Minibinder design against an HD domain-containing protein from Actinomycetes

Target (HD domain-containing protein, possibly one domain of it): MDASNLQIADEIEVSTDLVRAALDHAFRELGGDTTGHDLDHVLRVFRMARKLANDEGADLQTVELIAALHDVKDFKFTGDEMSGAREARRWLLDQGADPELAELVAANVAGISFKGAGTRTLPLTLEGKCVQDADRLDALGAIGIARCFTYGGSKGRVIHDPSVPVEHHETTTQYLSHQGTSINHFYEKLLLLKDRLNTGSAVKIAEGRHEFMKAYLERFNAEWESFA
Starting minibinder: MKLKDFSEEELDDVGFLYLLFFRYLKEDSKGDPSKLKFTEEDKKNMSEEEYKEFIKDLKIYRKIKDPDEQFDHAIDYIEKVLEKRRKK

In silico complex, binder last:
């Protein structure tokens, strides 16, 4: 067990001991070779989801559990859409959580398992909506820009190629199979996310992040043309 | 067929179908799911055959005590629905 991960979890504000245990569980499952990058994302989403829950009047403990557990899967079992929900449900029941709470968390984890593709929104509860919005917000703004290029590089995408057209995908399958540029990803998905958020509180935060990304793109294009 | 065998388009409704079990686990039917008050939205998203099968499966689902078996029951229902929808 990574001692630095446990120390980080102890420093995070949580509403209940069950939530603390859930964060500890998530950090153990996400540790190892992916420590740092995956943990930082989980922590940003957790903090943002708590903020949204307070602003929207959602149940804080439920939001915290969904946020802590929503990315916990064994990376060796990719391709099972319900593996995250199964793990969250089983873990919570093993901890002695109320079965209704375990089902609520699992249902929302199942519903938010789409990795920010910007496709159809599932009928989440308010708590799930807060977490989905927090997850989507992490794709926006300064950190979102950095994440976009990091992901693109990992998939072999070039940064920019003006000869490659922007494509607006009609299905998740088209989106996942598309091999575009990192700059095109902004136009194909990231600049659309603000309009797909569930909560007014998240929309307000997204406005600033969205405008920052537009300004970044204007500057990027000017530098690409050696105009600035 | 297993969930992983369906296309992403076919999987669009998995969250909705699983949420049916969550929505109706809490409702007091005194053990008779046919007395549950389904929302009009839920009914609009299901065929009459799917609805009748869900009622049958929910009765079993509520009585399953082992959490992994209970989850598998819901997944089995979803897989059956998706398989039948593919044939249409």
């Amino acid at each position: 067990m990574d001692a630095s991960n446990l120390q980080i979890a102890d420093e995070i504000e949580v509403s209940t001991d069950l939530v603390r245990a859930a964060l500890d569980h998530a950090f153990r499952e996400l540790g190892g070779d992916t420590t740092g990058h995956d943990l930082d994302h989980v922590l940003r989403v957790f903090r943002m989801a708590r903020k949204l829950a307070n602003d929207e009047g959602a149940d804080l403990q439920t939001v915290e559990l969904i946020a802590a557990l929503h990315d916990v899967k064994d990376f060796k079992f990719t391709g099972d859409e319900m593996s995250g929900a199964r793990e969250a449900r089983r873990w919570l029941l093993d901890q002695g959580a109320d079965p209704e709470l375990a089902e609520l968390v699992a249902a929302n984890v199942a519903g938010i398992s789409f990795k920010g593709a910007g496709t159809r929104t599932l009928p989440l509860t308010l708590e799930g909506k807060c977490v989905q919005d927090a997850d989507r917000l992490d794709a926006l703004g300064a950190i979102g820009i950095a994440r976009c290029f990091t992901y693109g590089g990992s998939k072999g995408r070039v940064i920019h190629d003006p000869s490659v057209p922007v494509e607006h995908h009609e299905t998740t399958t088209q989106y996942l199979s598309h091999q575009g540029t990192s700059i095109n990803h902004f136009y194909e998905k990231l600049l659309l996310l603000k309009d797909r958020l569930n909560t007014g509180s998240a929309v307000k935060i997204a406005e600033g992040r969205h405008e920052f990304m537009k300004a970044y793109l204007e500057r990027f294009n000017a530098e690409w043309e050696s105009f600035a | 067929m297993k969930l992983k065998d369906f296309s992403e388009e076919e999987l669009d409704d998995v969250g909705f179908l699983y949420l049916l079990f969550f929505r109706y686990l809490k409702e007091d039917s005194k053990g008779d799911p046919s007395k549950l008050k389904f929302t009009e939205e839920d009914k609009k998203n299901m065929s009459e055959e799917e609805y009748k099968e869900f009622i049958k499966d929910l009765k079993i689902y509520r009585k399953i005590k082992d959490p992994d078996e209970q989850f598998d029951h819901a997944i089995d229902y979803i897989e059956k629905v998706l398989e039948k929808r593919r044939k249409k």

The structures and the effect of each mutation are inferred from how a structure prediction model scores the interface; nothing here has been measured.

1. Step 1 makes two mutations in the starting design, K4G and L11D, and the double mutant scores below it. K4 sits in the binder's opening loop and only grazes the target's G79, while L11, on helix 1, has no steady contact with the target. With both changed, the model no longer places the binder with confidence. L11D swaps a large greasy side chain for a negative charge, which may hurt, but the two mutations are not separated here. The starting design remains the current lead.

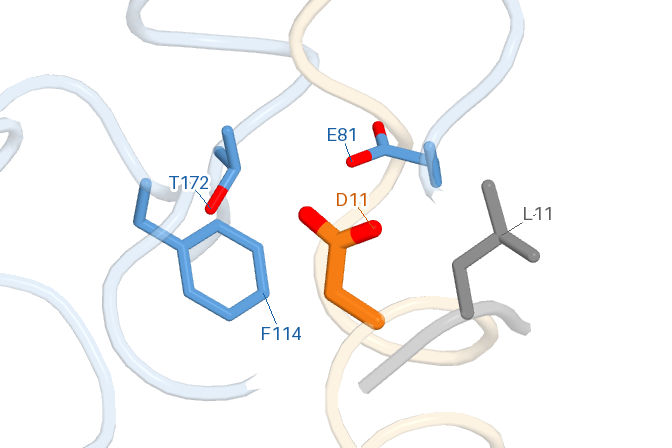
Close-up of L11D near the target's E81, F114 and T172, with the old side chain in gray, the new one in orange and the target's residues in blue. Each close-up shows one of several predicted models, with close polar atoms joined by dashes; a bond that most other predictions lack is treated as absent in the text.

2. Step 2 combines E9K on helix 1 with I75K on helix 4. Predicted affinity is lower than the current lead's. E9 has no steady contact to lose, whereas I75 packs against the target's M82. The pose becomes uncertain once both are lysine. A charged lysine is probably a poorer partner for the greasy M82 than isoleucine is, though E9K may share the blame. The lead is unchanged.

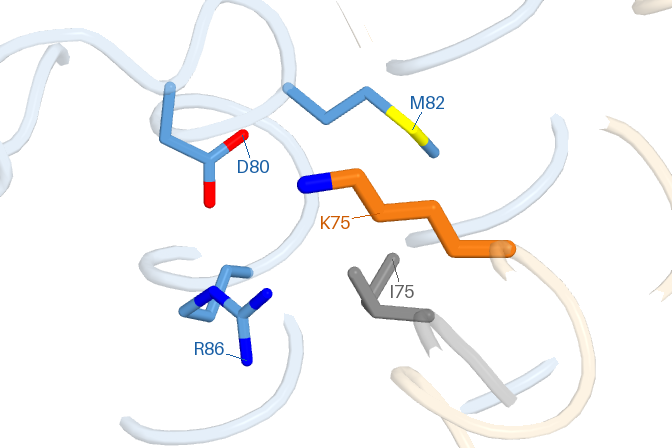
Close-up of I75K beside the target's D80, M82 and R86.

3. Step 3 is a single mutation in the opening loop, L3I, and it too scores below the current lead. In the lead, L3 rests against the target's M82; with isoleucine there, the model loses confidence in the pose. Leucine and isoleucine are equally greasy and equal in size, differing only in where they branch, so the contacts do not explain the drop beyond a possible sensitivity to shape. L3 stays.

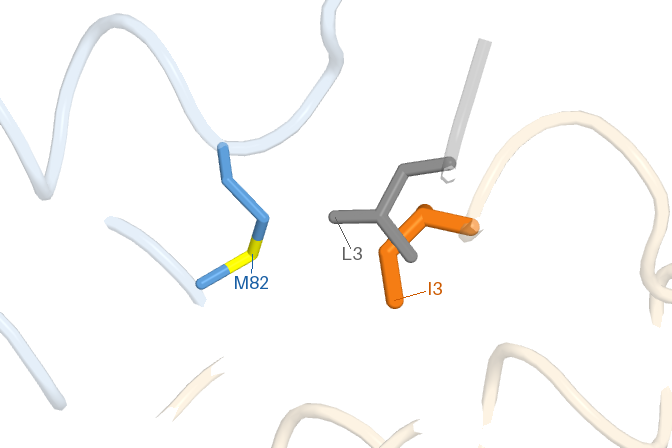
Close-up of L3I beside the target's M82.

4. Step 4 changes two phenylalanines on helix 1, F16A and F22R, and the pair scores below the current lead. F16 packs on the target's P123, and F22 on the target's E103 and L104. Neither contact can be relied on afterwards, because the pose is no longer confident. Arginine could in principle pair with the acidic E103, but it is a poor match for L104, and alanine offers P123 much less surface. Which loss matters more cannot be told from the pair. Neither mutation is kept.

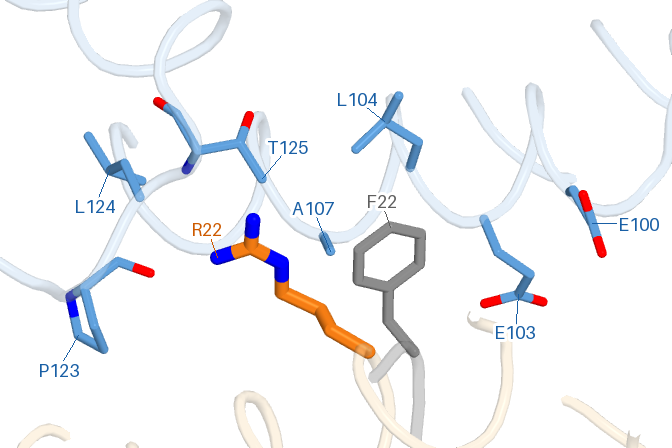
Close-up of F22R, laid onto the earlier pose, near the target's E100, E103, L104, A107, P123, L124 and T125.

5. Step 5 tests F71I on helix 4, which scores about level with the current lead. F71 covers the target's M82, A85, R86 and R89, while I71 keeps only R86. The binder also shifts: Y18 gives up its H-bond to the target's E103 and its packing on A107 but gains L122 and P123, F22 gains L124, and L3 loses M82. The new contacts on helix 1 may offset the smaller side chain's losses on helix 4. With no clear gain, F71 is retained.

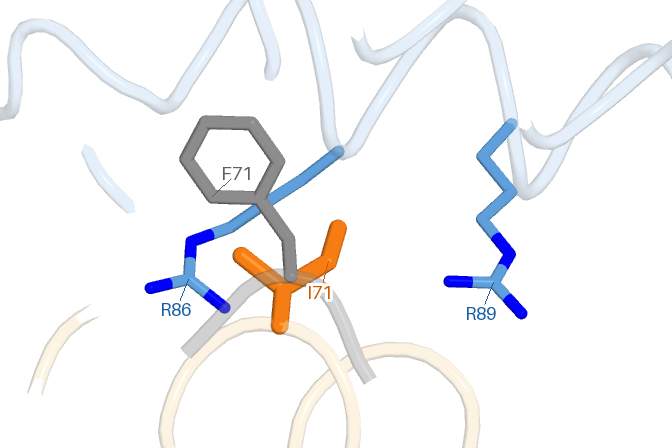
Close-up of F71I beside the target's R86 and R89, with the old binder laid onto the new pose.

6. Step 6 makes the helix 4 mutation Q70D, and predicted affinity falls below the current lead's. Q70 forms an H-bond to the target's R89. Aspartate's negative charge might seem suited to an arginine, yet the model finds no dependable pose for the mutant. Aspartate is shorter than glutamine, so it may not reach R89 as well. Q70 is kept.

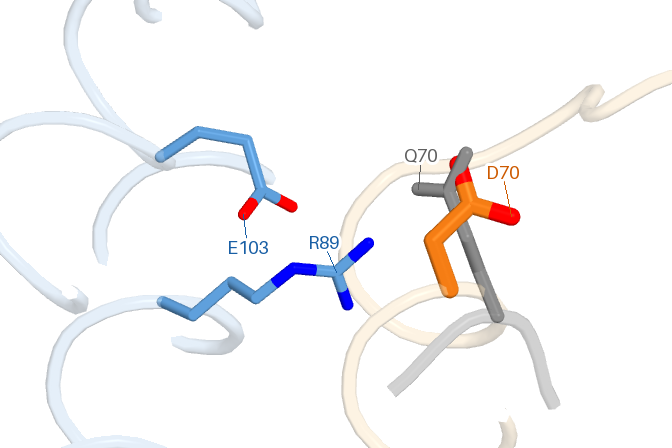
Close-up of Q70D, laid onto the earlier pose, near the target's R89 and E103.

7. Step 7 trims a helix 1 side chain with L25A, and the result scores below the current lead. L25 packs on the target's E103, presumably against the carbon part of that side chain. After the mutation the binding pose is uncertain. Alanine is much smaller and offers less greasy surface, which is the likely reason for the loss. The lead still carries L25.

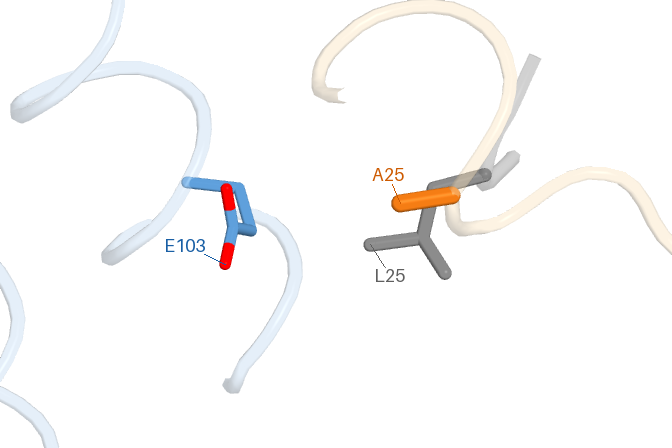
Close-up of L25A, laid onto the earlier pose, near the target's E103.

8. Step 8 pairs Y18Q on helix 1 with P67V on helix 4, and the double mutant scores above the current lead. Y18 has an H-bond to the target's E103 and packs on A107; Q18 instead makes an H-bond to the backbone of A107 and packs on P123. Position 67 keeps the same contacts, a backbone H-bond to the target's R89 and packing on L93. The pose shifts, with F22 trading E103 for L124 and T125, L25 gaining L104, and L19 losing A107. Glutamine's polar side chain suits the exposed backbone at A107, but the credit belongs to the pair. Both mutations carry forward in the new lead.

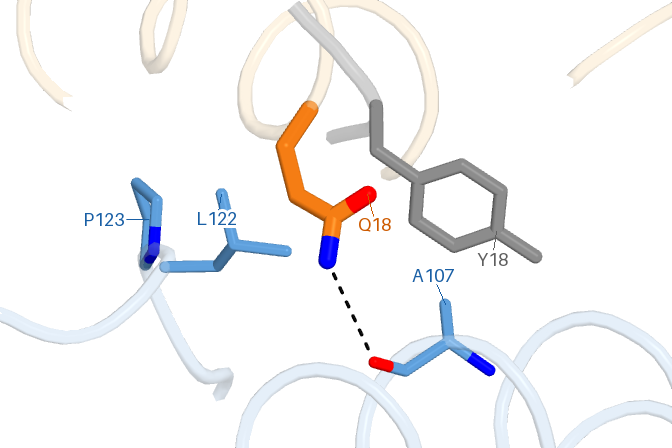
Close-up of Y18Q near the target's A107, L122 and P123, with the old binder laid onto the new pose.

9. Step 9 adds F21L on helix 1 to that lead, and predicted affinity is higher. The residue is marginal before and after: F21 brushes the target's E103, and L21 brushes A107. The clearer changes lie elsewhere, where F22 picks up the target's N108 and Y61, on helix 3, gains an H-bond to R89. Leucine is smaller than phenylalanine and still greasy, which may let its neighbors settle better, though the direct contacts say little. F21L joins the lead.

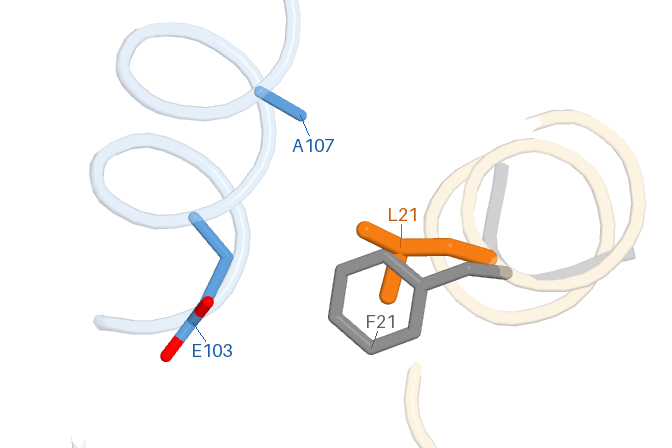
Close-up of F21L beside the target's E103 and A107.

10. Step 10 returns to the opening loop with K4S, which scores far below the current lead. K4 has no steady contact with the target at this point, and S4 merely skims E81. Around it, D12 loses its salt bridge to the target's R120 and gains an H-bond to T121, L11 moves from F114 to R120, and K30 reaches E100. Losing the opposite-charge pair with R120 may cost something, but these contacts do not account for so large a drop. K4 remains.

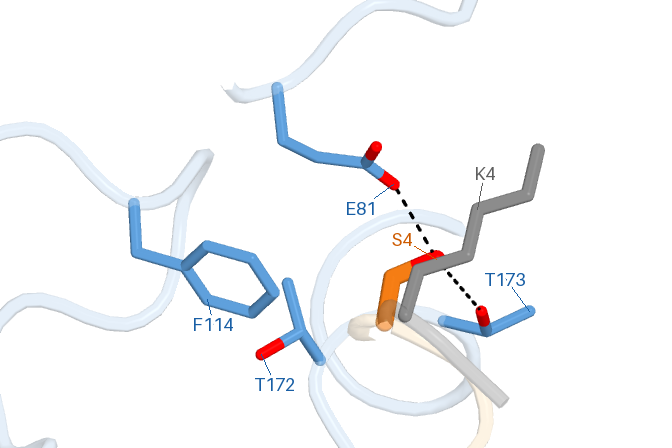
Close-up of K4S near the target's E81, F114, T172 and T173, with the old binder laid onto the new pose.

11. Step 11 makes the helix 1 mutation F22V, and the variant scores above the current lead. F22 spans the target's L104, A107, N108, L124 and T125; V22 covers just E103 and L104. As the pose shifts, L3 gains L122, L21 gains E103 and L25 gains P99, while L11 loses F114, D12 loses R120 and Q18 loses its H-bond to the backbone of A107. Valine is smaller but still greasy enough for L104, and the space it frees may help L21 and L25 sit closer. V22 becomes part of the lead.

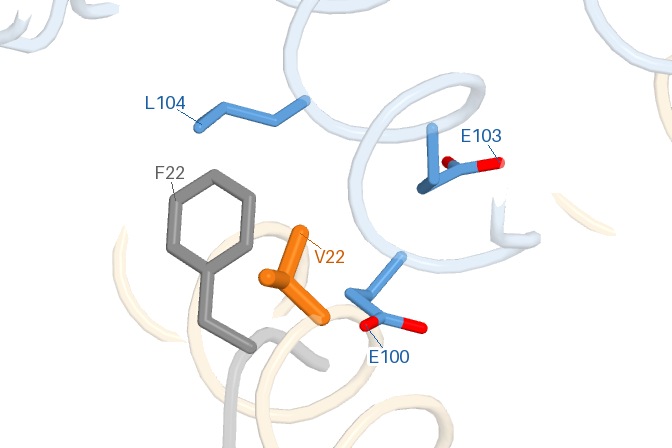
Close-up of F22V near the target's E100, E103 and L104, with the old binder laid onto the new pose.

12. Step 12 reverses a charge on helix 1 with D12K. Predicted affinity is higher than the current lead's. The residue itself only skirts the target's P123, as aspartate and as lysine. Nearby, K4 gains a backbone H-bond to the target's R120 and L11 packs on F114 and L122, while L3 lets go of L122. Charge offers no ready explanation, since R120 is positive too; the gain shows up in the neighbors rather than at position 12. K12 is carried forward.

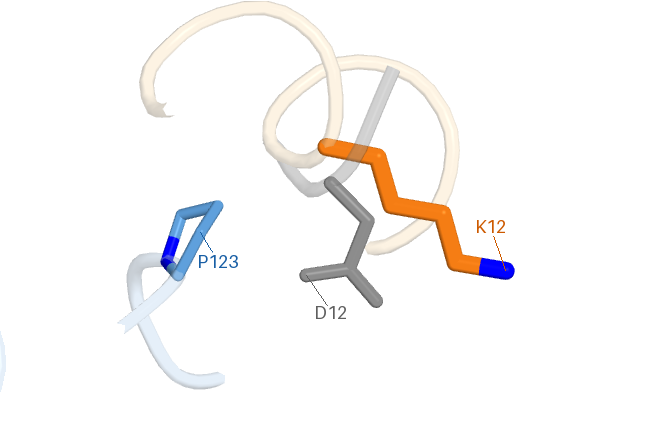
Close-up of D12K beside the target's P123.

13. Step 13 puts a bulky side chain on helix 1 with G15F, and it scores far below the current lead. G15 lies close to the target's P123 and barely meets it. With phenylalanine there, no reliable pose remains. Glycine has no side chain, so a large aromatic ring probably lacks room at this spot. G15 is kept.

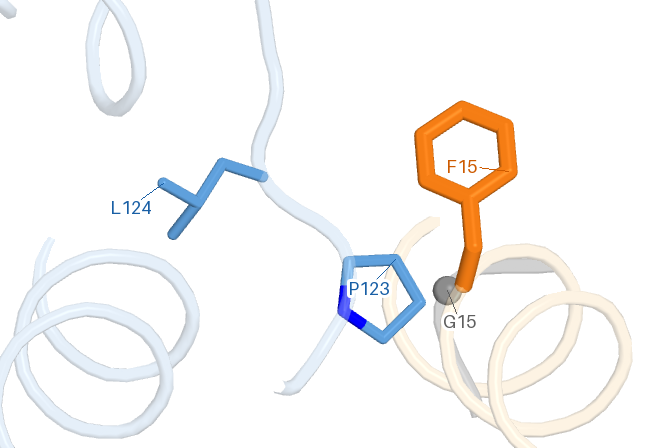
Close-up of G15F, laid onto the earlier pose, near the target's P123 and L124.

14. Step 14 repeats K4S, now in the lead carrying V22 and K12, and it scores level with that lead. K4 packs on the target's F114 and makes a backbone H-bond to R120. S4 has only faint contact with E81, F114, G116, A117 and R120, and E8 no longer packs on R120. These losses would suggest a drop that the prediction does not show. The same mutation was very costly in step 10, so its effect depends on the rest of the binder. K4 stays in the lead.

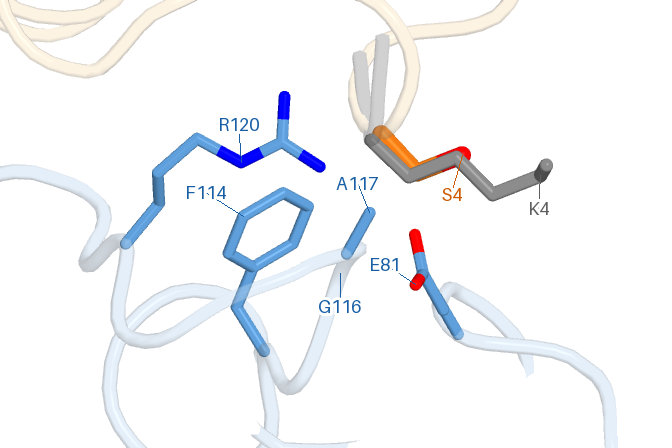
Close-up of K4S near the target's E81, F114, G116, A117 and R120.

15. Step 15 combines Q18R on helix 1 with F71A on helix 4, and the double mutant scores far below the current lead. Q18 packs on the target's A107, and F71 covers M82, A85, R86 and R89. Neither set of contacts survives in a trustworthy pose. Alanine is far smaller than phenylalanine, and smaller than the isoleucine tolerated in step 5, so lost surface is a plausible cause; Q18R may contribute as well. Neither mutation is adopted.

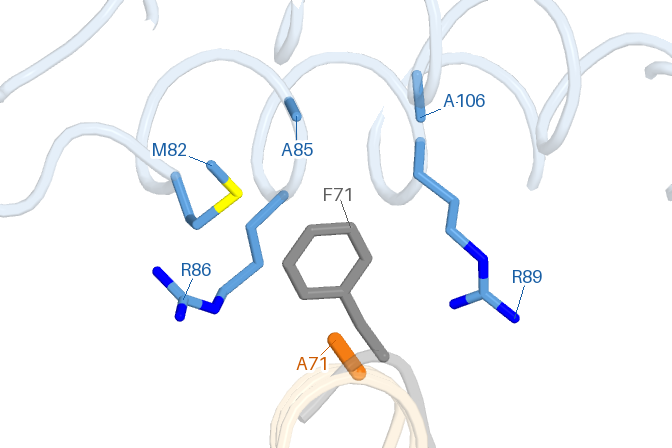
Close-up of F71A, laid onto the earlier pose, near the target's M82, A85, R86, R89 and A106.

The best design overall is the lead from step 12, which carries D12K, Y18Q, F21L, F22V and P67V. It scores far above the starting design, and its predicted pose is confident.

Final minibinder: MKLKDFSEEELKDVGFLQLLLVRYLKEDSKGDPSKLKFTEEDKKNMSEEEYKEFIKDLKIYRKIKDVDEQFDHAIDYIEKVLEKRRKK

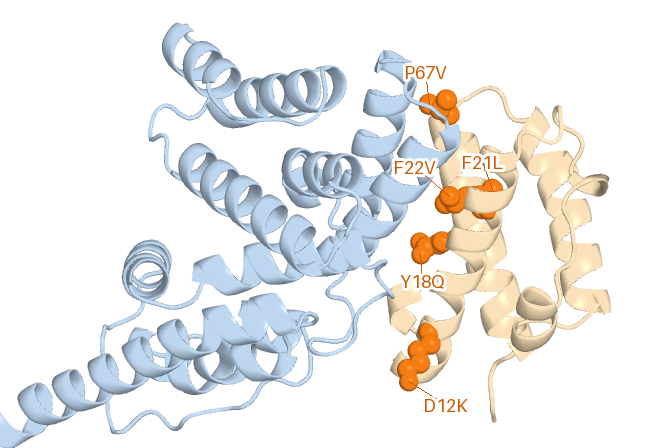
The whole final complex, with the target in pale blue, the binder in pale orange and the side chains that differ from the start as orange spheres.

What this target wants from a binder

The predictions favor a helix 1 with modest greasy side chains facing the target's P99, E103 and L104. Leucine at 25 looks important, since alanine alone scores lower there, while leucine at 21 and valine at 22 both score above phenylalanine. Near the target's F114 and L122, L11 supplies greasy contact. Position 15 is best left as glycine, and L3 is preferred to isoleucine.

On helix 4, the target offers a row of arginines. Q70 meets R89 and should not be shortened to aspartate. D68 and D72 form salt bridges with R90 and R86, a sensible match of charge, though neither was varied. F71 spreads over M82, A85, R86 and R89; isoleucine was tolerated in the starting design, but alanine appears only in a losing pair.

Some lessons stay open. Glutamine at 18 and valine at 67 arrived together, so their shares of the gain are unknown. Lysine at 12 helps without a clear contact to explain it, and serine at 4 ranges from very costly to neutral depending on its surroundings. The predictions advise against placing charge where the binder is greasy, as at 11, 22 and 75, although each of those cases came paired with another mutation.